# A Nanobody on an Arginine-Studded Helical Face

The surface covered here is mostly helical, with the edge of a strand and a short loop beside it. Leucines give it greasy patches, several arginines make it strongly positive, and a few glutamates interrupt that charge. A binder must therefore satisfy both oil and charge within a small area.

The target is a plasmid stabilization system protein from Methanomicrobiales, possibly one domain of it. The binder is a nanobody, a single antibody domain that makes contact mainly through three loops, CDR1 to CDR3. No binding was measured for this document: structures and outcomes alike are computed.

Target sequence: MRIEIERAVCEYVLGLPLKSRRIILRHLRTLEALGSLTGASGIERLGGDIYRMHVSRTYTIIFRICPDQSRIRVVEILPIDLAHKRYFRYR

Starting nanobody sequence: QVQLQESGGGLVQPGGSLRLSCAASGDIRRLVVMGWYRQSPGKQRELVATINDEDFKFHVYSVKGRFTISRENAKNAWYLQMNSLKPEDTGVYYCHAENEDEENSWGQGTQVTVSS

Predicted structure:
């Protein structure tokens, strides 16, 4: 899948410690390598075309997928403890 | 410590192309992030594209499909190929690098002007 990342999200990631950045980018590469979200471990639908992927126990990646699953837009990356408060906004 | 030098800016008509180059020299520790930022008059410097030491590339949405970041592994150099240029792309373009000790370096900037 092709990944698009919003500027604010990329700037957030670039502001993180190097170790955190490498872990997040590794997970983005795993997401990019997927042919389909069906049966993909660690990915859950929040509602509509919005999904989330946990990065270990530290971060959550929130993304949209186009209907044919050819493209993904990463809309937010945030610490897991904040993510639970955010989920209701993605309806 | 690390010195960055941009080249390849200039004046171009809308729809044209330019290729920016950045070369790193001086006290070079291993670079882990290499990027391009731009600054339009009266605005703050904003991210355009990055590439890391594992070749993970990111382009901001406004330039996706038109600009491509790349790097030359052996030379501590990276590039921004800019196609289908628009007047909105006008600004000073800065190369940026971060080394393995999380120290950031900036170039002095190269002007890109897109006008009829």
């Amino acid at each position: 899948m092709r990944i698009e990342i919003e500027r604010a999200v990329c700037e957030y990631v670039l502001g993180l410690p190097l170790k955190s950045r490498r872990i997040i980018l590794r997970h983005l590469r795993t997401l990019e390598a997927l042919g389909s979200l069906t049966g993909a471990s660690g990915i859950e639908r929040l509602g509509g075309d919005i999904y989330r992927m946990h990065v270990s126990r530290t971060y959550t990646i929130i993304f949209r997928i186009c209907p044919d699953q050819s493209r993904i837009r990463v809309v937010e990356i945030l610490p897991i403890d904040l993510a639970h408060k955010r989920y209701f906004r993605y309806r | 410590q690390v010195q960055l030098q941009e080249s390849g800016g200039g004046l171009v008509q809308p729809g044209g192309s330019l290729r920016l180059s950045c070369a790193a020299s001086g006290d070079i520790r291993r670079l882990v992030v290499m990027g391009w930022y731009r600054q339009s008059p009266g605005k703050q410097r904003e991210l355009v594209a990055t590439i890391n030491d594992e070749d993970f590339k990111f382009h901001v949405y406004s330039v996706k499909g038109r600009f491509t970041i790349s790097r030359e592994n052996a030379k501590n150099a990276w590039y921004l190929q800019m196609n289908s240029l628009k007047p909105e792309d006008t600004g000073v373009y800065y190369c940026h690098a971060e080394n393995e000790d999380e120290e950031n370096s900036w170039g002095q900037g190269t002007q890109v002007t897109v006008s009829s």

Numbering simply runs along each chain and follows no antibody scheme.

In the starting model, the binder's CDR2 does much of the work. Phe56 lies against the target's Leu25, Leu28 and Arg29, while Phe58 covers Ile5 and Cys10. Asp53 forms a salt bridge with Arg22, and the backbones of Glu54 and Asp55 hydrogen-bond to Arg29. From CDR3, Glu98 pairs with Arg21 and Glu102 rests on Leu18. CDR1 adds Val32, also on Leu18. The framework contributes Glu46, paired with Arg7, and Leu47, set against Cys10, Glu11 and Leu14. This design is the first running best.

## 1. F56L

Relative to the running best, F56L is likely detrimental to binding the target. The starting design stays in place.

Phe56, in CDR2, covers the target's Leu25, Leu28 and Arg29. With Leu there, the model no longer gives a dependable view of the interface, so no new contacts can be read. A plausible reason is that Leu, smaller and without a ring, covers this patch less fully.

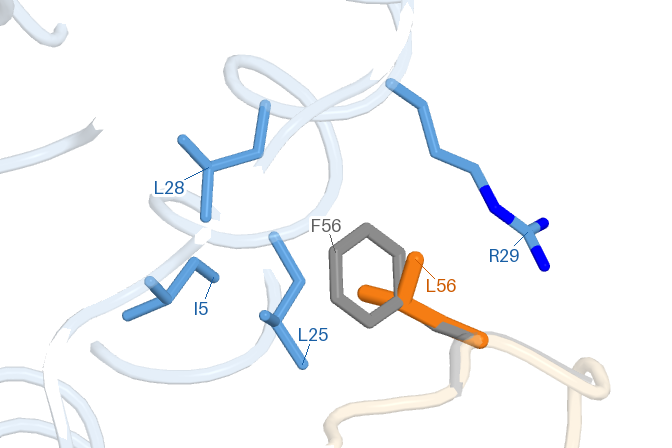
F56L, with the old side chain in gray, the new one in orange and the target's Ile5, Leu25, Leu28 and Arg29 in blue; the variant is laid onto the earlier design's pose. These views use one predicted model apiece and draw its polar contacts as dashes; the discussion ignores those that don't recur across predictions.

## 2. F56S

F56S is a predicted loss for binding, and the running best is unchanged.

The swap is at the same CDR2 position, where Phe56 sits on Leu25, Leu28 and Arg29 of the target. Ser leaves the modelled interface too uncertain to interpret. It is small and polar, so it probably offers the two leucines little to hold.

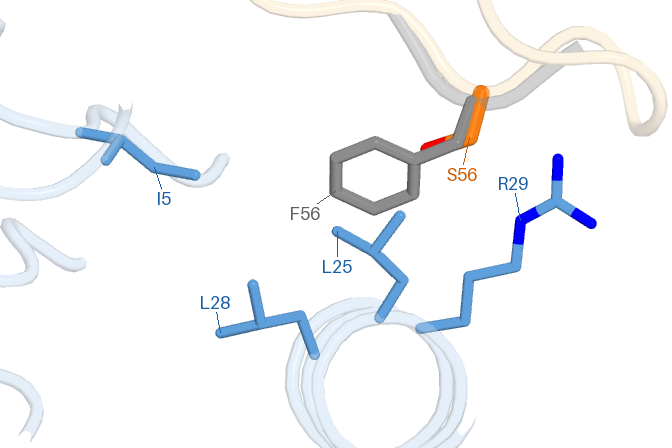
F56S laid onto the earlier design's pose, with the target's Ile5, Leu25, Leu28 and Arg29.

## 3. H59F + E98D

Logged H59F + E98D. Predicted affinity for the target: worsened. Neither swap is carried forward.

His59, in CDR2, makes only slight contact with the target's Ile5. Glu98, in CDR3, forms a salt bridge with Arg21. The variant's contacts cannot be modelled reliably. Asp keeps the negative charge but is one carbon shorter than Glu, which may strain the pairing with Arg21. Because the swaps came together, the loss cannot be assigned to either one.

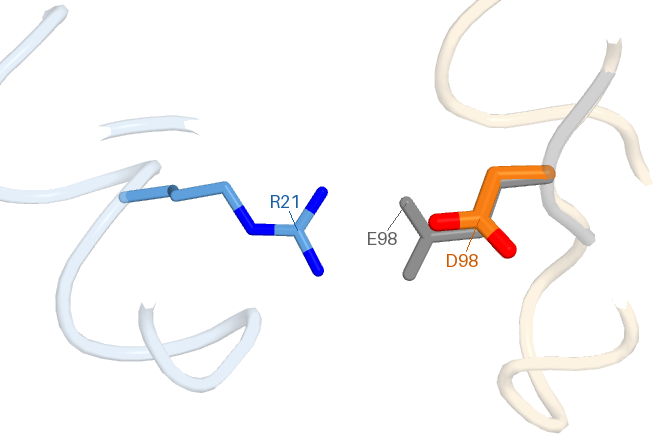
E98D laid onto the earlier design's pose, with the target's Arg21.

## 4. D55W

With D55W in place, binding to the target is predicted to be weaker than for the running best, which remains the starting design.

Asp55 lies in CDR2, and its backbone, not its side chain, hydrogen-bonds to the target's Arg29. Trp yields no interface model worth trusting. The known contact does not explain the loss, since any residue has a backbone; perhaps there is little room here for a larger side chain.

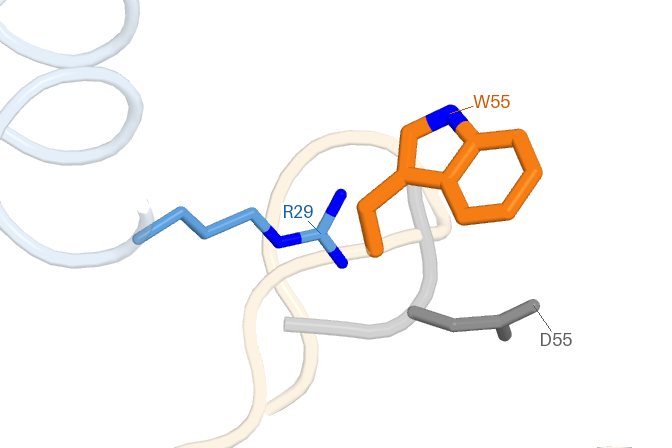
D55W laid onto the earlier design's pose, with the target's Arg29.

## 5. F56M

F56M is likely, relative to the running best, detrimental to binding the target. Phe56 is retained.

Phe56 meets Leu25, Leu28 and Arg29 of the target. Met is also greasy and reasonably long, yet its placement is not predicted with confidence. This suggests that greasiness alone does not replace the flat aromatic ring in this design.

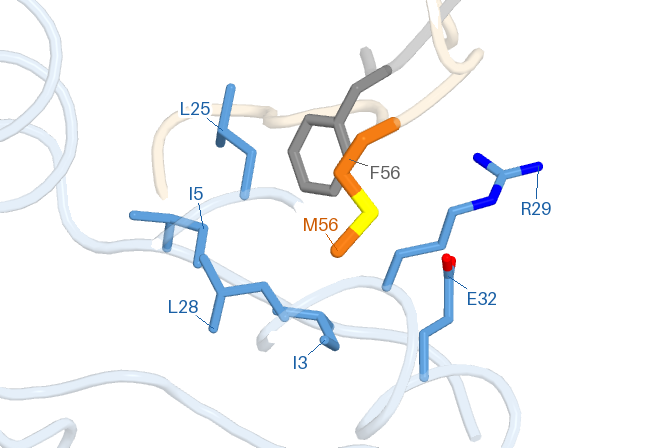
F56M near the target's Ile3, Ile5, Leu25, Leu28, Arg29 and Glu32.

## 6. D55E

D55E is expected to be a loss for binding, so the running best keeps Asp55.

This is the gentlest of changes: the charge stays and the side chain grows by one carbon. Asp55 touches the target through its backbone hydrogen bond to Arg29, and the new side chain's surroundings cannot be modelled securely. Extra length may disturb the loop, but the contacts themselves do not show why so small a change matters.

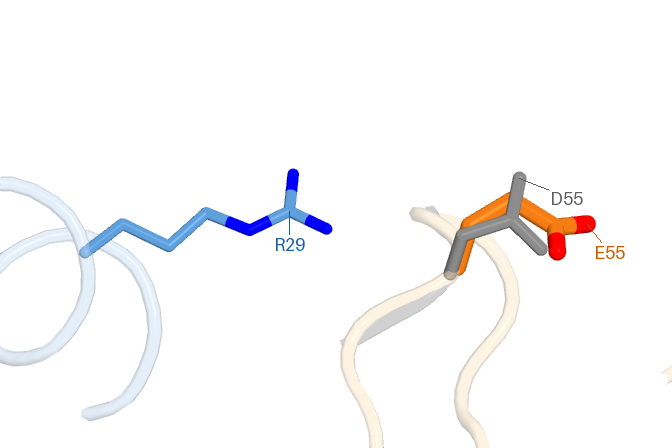
D55E laid onto the earlier design's pose, with the target's Arg29.

## 7. E102D

Logged E102D. Affinity for the target: worsened, according to the prediction. The swap is dropped.

Glu102 sits in CDR3 and rests against the target's Leu18. Asp has the same charge on a shorter stem, and the model does not settle on a reliable arrangement for it. The shorter side chain may simply reach Leu18 less well.

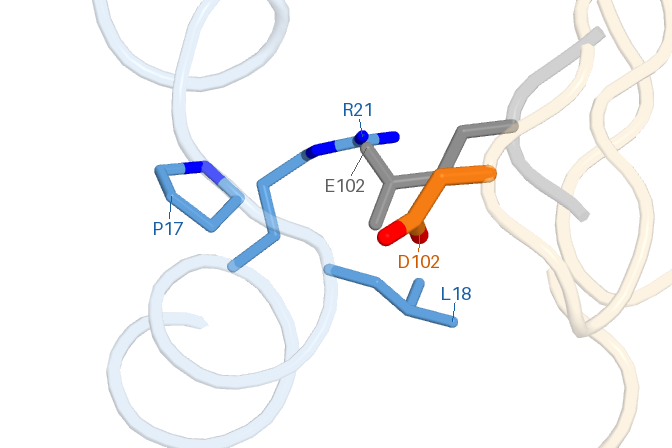
E102D near the target's Pro17, Leu18 and Arg21.

## 8. F56H

With F56H in place, modelled binding to the target is weaker than for the running best. Phe56 stays.

At this CDR2 position, Phe56 covers the target's Leu25, Leu28 and Arg29. His is aromatic too, but its contacts cannot be predicted confidently. Its ring is smaller and more polar than that of Phe, which probably makes it a poorer partner for the two leucines.

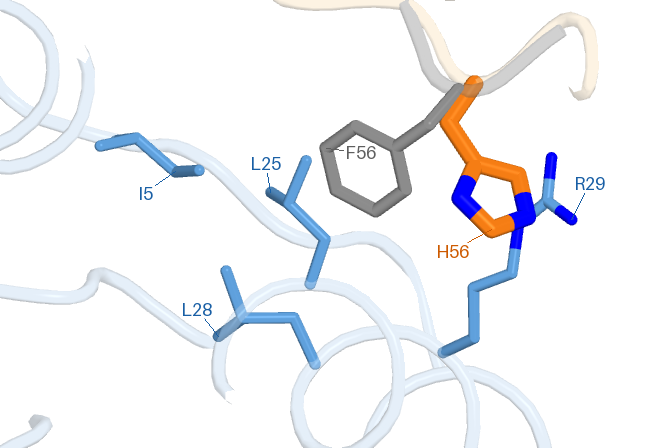
F56H laid onto the earlier design's pose, with the target's Ile5, Leu25, Leu28 and Arg29.

## 9. E102L

E102L is likely detrimental to binding the target, relative to the running best. Glu102 is kept.

Since Glu102 rests on the target's Leu18, a greasy Leu looks like a natural match. The interface nevertheless becomes too uncertain to describe. The swap removes a negative charge from a binder facing many arginines, and that may cost more than the added greasiness returns.

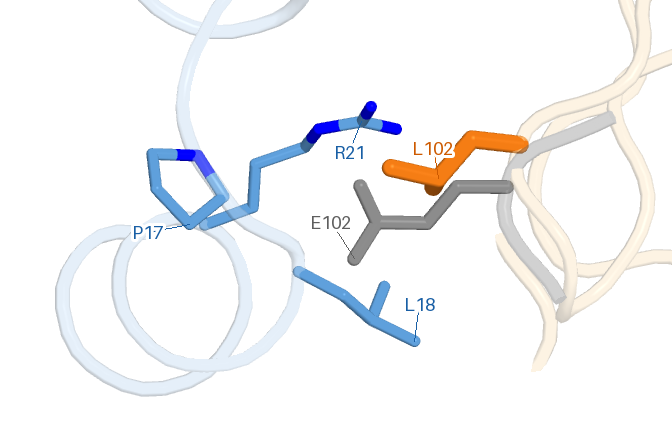
E102L near the target's Pro17, Leu18 and Arg21.

## 10. F56L + E98D

F56L + E98D is, by prediction, a loss for binding. The starting design is still the running best.

Phe56 covers Leu25, Leu28 and Arg29 of the target, and Glu98 pairs with Arg21. Neither replacement has a trustworthy modelled position. F56L alone is also predicted to be worse in this same design, so the smaller, ringless side chain may account for some of the loss. The share belonging to E98D remains unknown.

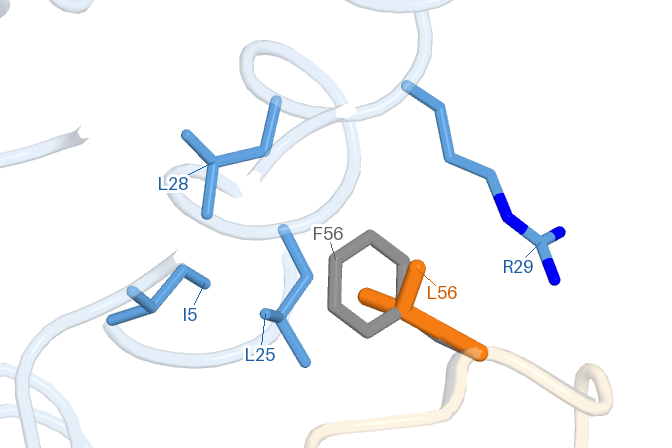
F56L laid onto the earlier design's pose, with the target's Ile5, Leu25, Leu28 and Arg29.

## 11. L31I + F58L

Logged L31I + F58L. Predicted affinity for the target: greatly improved. Both swaps are carried forward, giving a new running best.

Residue 31, in CDR1, has no steady contact with the target before or after. In CDR2, Phe58 lies on the target's Ile5 and Cys10, whereas Leu58 lies on Cys10 and Leu14. Nearby, the binder's Tyr61 gains a backbone-to-backbone hydrogen bond with Ile5. The more compact Leu may suit this greasy pocket better, but the two swaps were not separated, so neither can claim the gain.

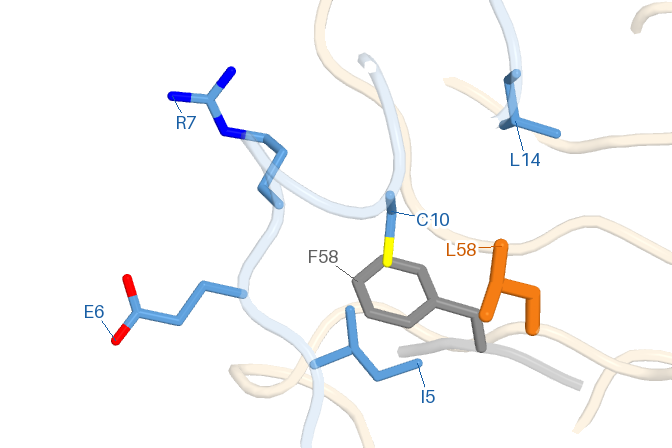
F58L near the target's Ile5, Glu6, Arg7, Cys10 and Leu14.

## 12. E100T + E102K

With E100T + E102K in place, binding to the target is predicted to be far weaker than for the running best. Neither swap is kept.

Both residues are in CDR3. Glu100 only grazes the target's Leu18. Glu102 lies against Leu18 and, in the current model, its side chain also hydrogen-bonds to that residue's backbone. The variant's own contacts are unresolved. Together the swaps remove two negative charges and add a positive one, a likely handicap on an arginine-rich face, though their effects cannot be separated.

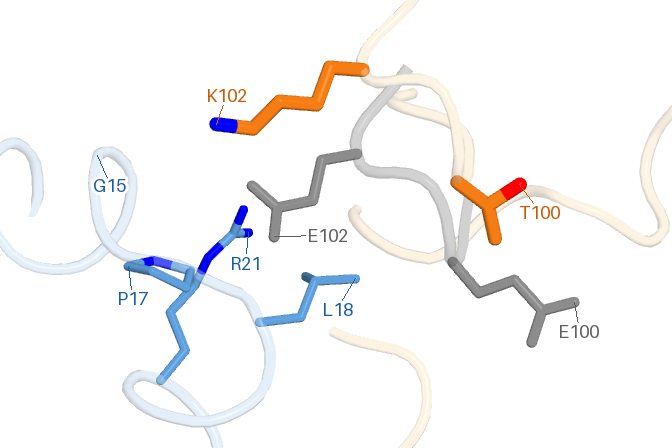
E100T and E102K near the target's Gly15, Pro17, Leu18 and Arg21.

## 13. N52R + E102M

N52R + E102M is likely, relative to the running best, strongly detrimental to binding the target. The running best stands.

Asn52, in CDR2, makes slight contact with the target's Leu25. Glu102 covers Leu18 and hydrogen-bonds to its backbone. No dependable contacts are predicted for Arg52 or Met102. One swap adds a positive charge and the other removes a negative one, which probably suits the target's arginines poorly. Which matters more is not known.

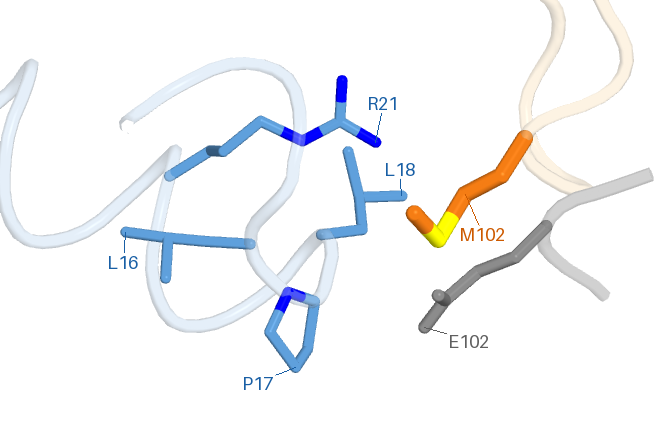
E102M near the target's Leu16, Pro17, Leu18 and Arg21.

## 14. F56L

F56L is a predicted gain for binding. It is carried forward, so the running best now has Leu56 as well as Ile31 and Leu58.

Phe56 touches the target's Leu25, Leu28 and Arg29; Leu56 touches Leu25, Arg26 and Arg29. Elsewhere, the model loses Leu47's packing on Glu11 and the side-chain hydrogen bonds from Lys64 to the backbone of Ile3 and from Glu102 to that of Leu18. These contacts do not explain the gain. The same swap is predicted to be worse in the starting design, so its effect appears to depend on its neighbors.

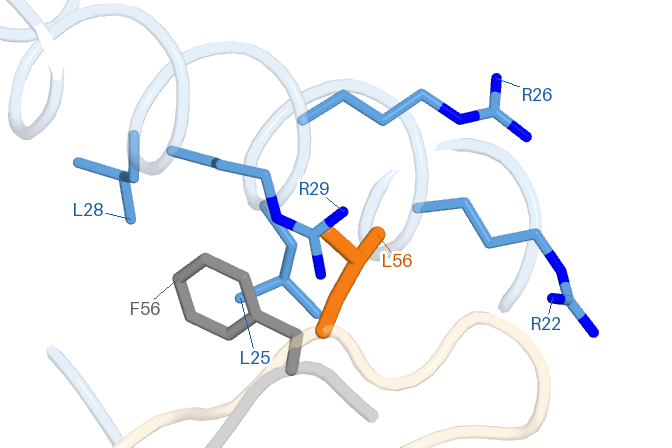
F56L near the target's Arg22, Leu25, Arg26, Leu28 and Arg29.

## 15. L56Y

Logged L56Y. Affinity for the target: improved, by prediction. Tyr56 joins the running best.

Leu56 touches Leu25, Arg26 and Arg29 of the target. Tyr56 instead covers Leu25, Leu28, Arg29 and Glu32, and hydrogen-bonds to Glu32. The binder's Leu47 regains its packing on Glu11 and adds a backbone hydrogen bond to it, while Lys64 again bonds to the backbone of Ile3. Tyr plausibly helps by pairing a broad ring for the leucines with a polar hydroxyl for the glutamate.

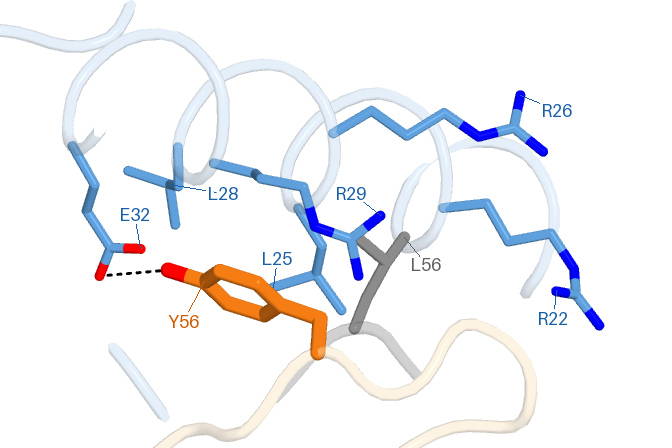
L56Y near the target's Arg22, Leu25, Arg26, Leu28, Arg29 and Glu32.

## 16. T50D + D55E

With T50D + D55E in place, binding to the target is predicted to be much weaker than for the running best, which is left unchanged.

Both positions are in CDR2 and make only light contact: Thr50 with the target's Leu14, Asp55 with Arg29. The replacements have no reliable modelled contacts. A charged Asp near greasy Leu14 may be unwelcome. D55E alone is also predicted to be worse in the starting design, but here the two effects cannot be divided.

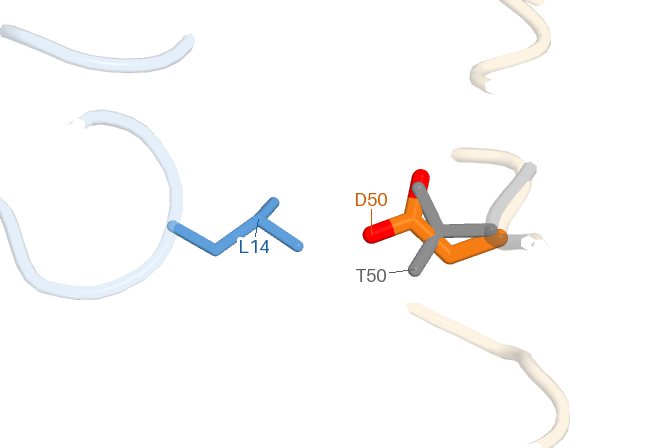
T50D laid onto the earlier design's pose, with the target's Leu14.

## The overall best

The overall best is the variant reached with L56Y. It differs from the starting design by L31I + F56Y + F58L and is predicted to bind far better.

Final nanobody sequence: QVQLQESGGGLVQPGGSLRLSCAASGDIRRIVVMGWYRQSPGKQRELVATINDEDYKLHVYSVKGRFTISRENAKNAWYLQMNSLKPEDTGVYYCHAENEDEENSWGQGTQVTVSS

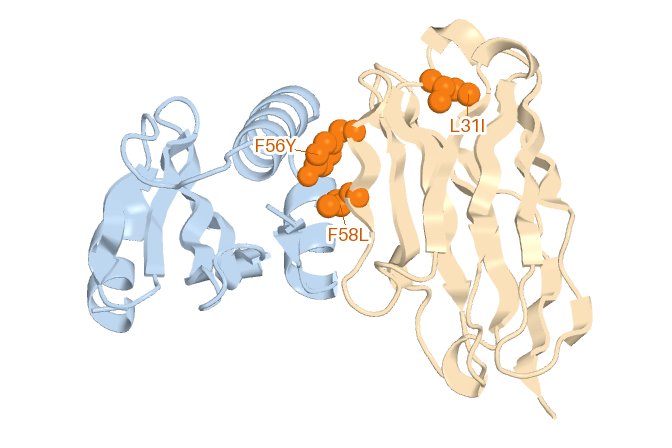
The whole final complex, with the target in pale blue, the binder in pale orange and the side chains that differ from the start as orange spheres.

## What this target wants from a binder

The predictions favor a binder that lays a broad, mostly greasy CDR2 across the helices and surrounds it with well-placed negative charge.

Position 56 is the most thoroughly explored. In the starting design, Leu, Ser, Met and His all fall behind Phe. In the improved design, Leu overtakes Phe and Tyr overtakes Leu. The best choice on record is therefore a large aromatic side chain with a hydroxyl, able to cover Leu25 and Leu28 and reach Glu32. The reversal for Leu is a reminder to retest a position once its neighbors change.

At position 58, a compact greasy side chain over Cys10 and Leu14 is favored, although F58L was tried only alongside L31I.

Position 102 favors Glu, with both its charge and its length. Asp and Leu are each worse alone, and Lys and Met appear in much worse pairs. At position 98, keeping Glu opposite Arg21 is the cautious choice, since Asp appears only in losing pairs. Asp55 is also best left alone: Trp and Glu both lose there, for reasons the contacts do not reveal.

Other contacts look useful but were never tested by a swap: Asp53 with Arg22, Glu54 with Arg26 and Arg29, Glu46 with Arg7, and Leu47 with Cys10, Glu11 and Leu14. Preserving them is sensible rather than proven.

Above all, the predictions advise against adding positive charge or giving up negative charge in the loops facing the arginines, and against small polar side chains where the leucines need cover.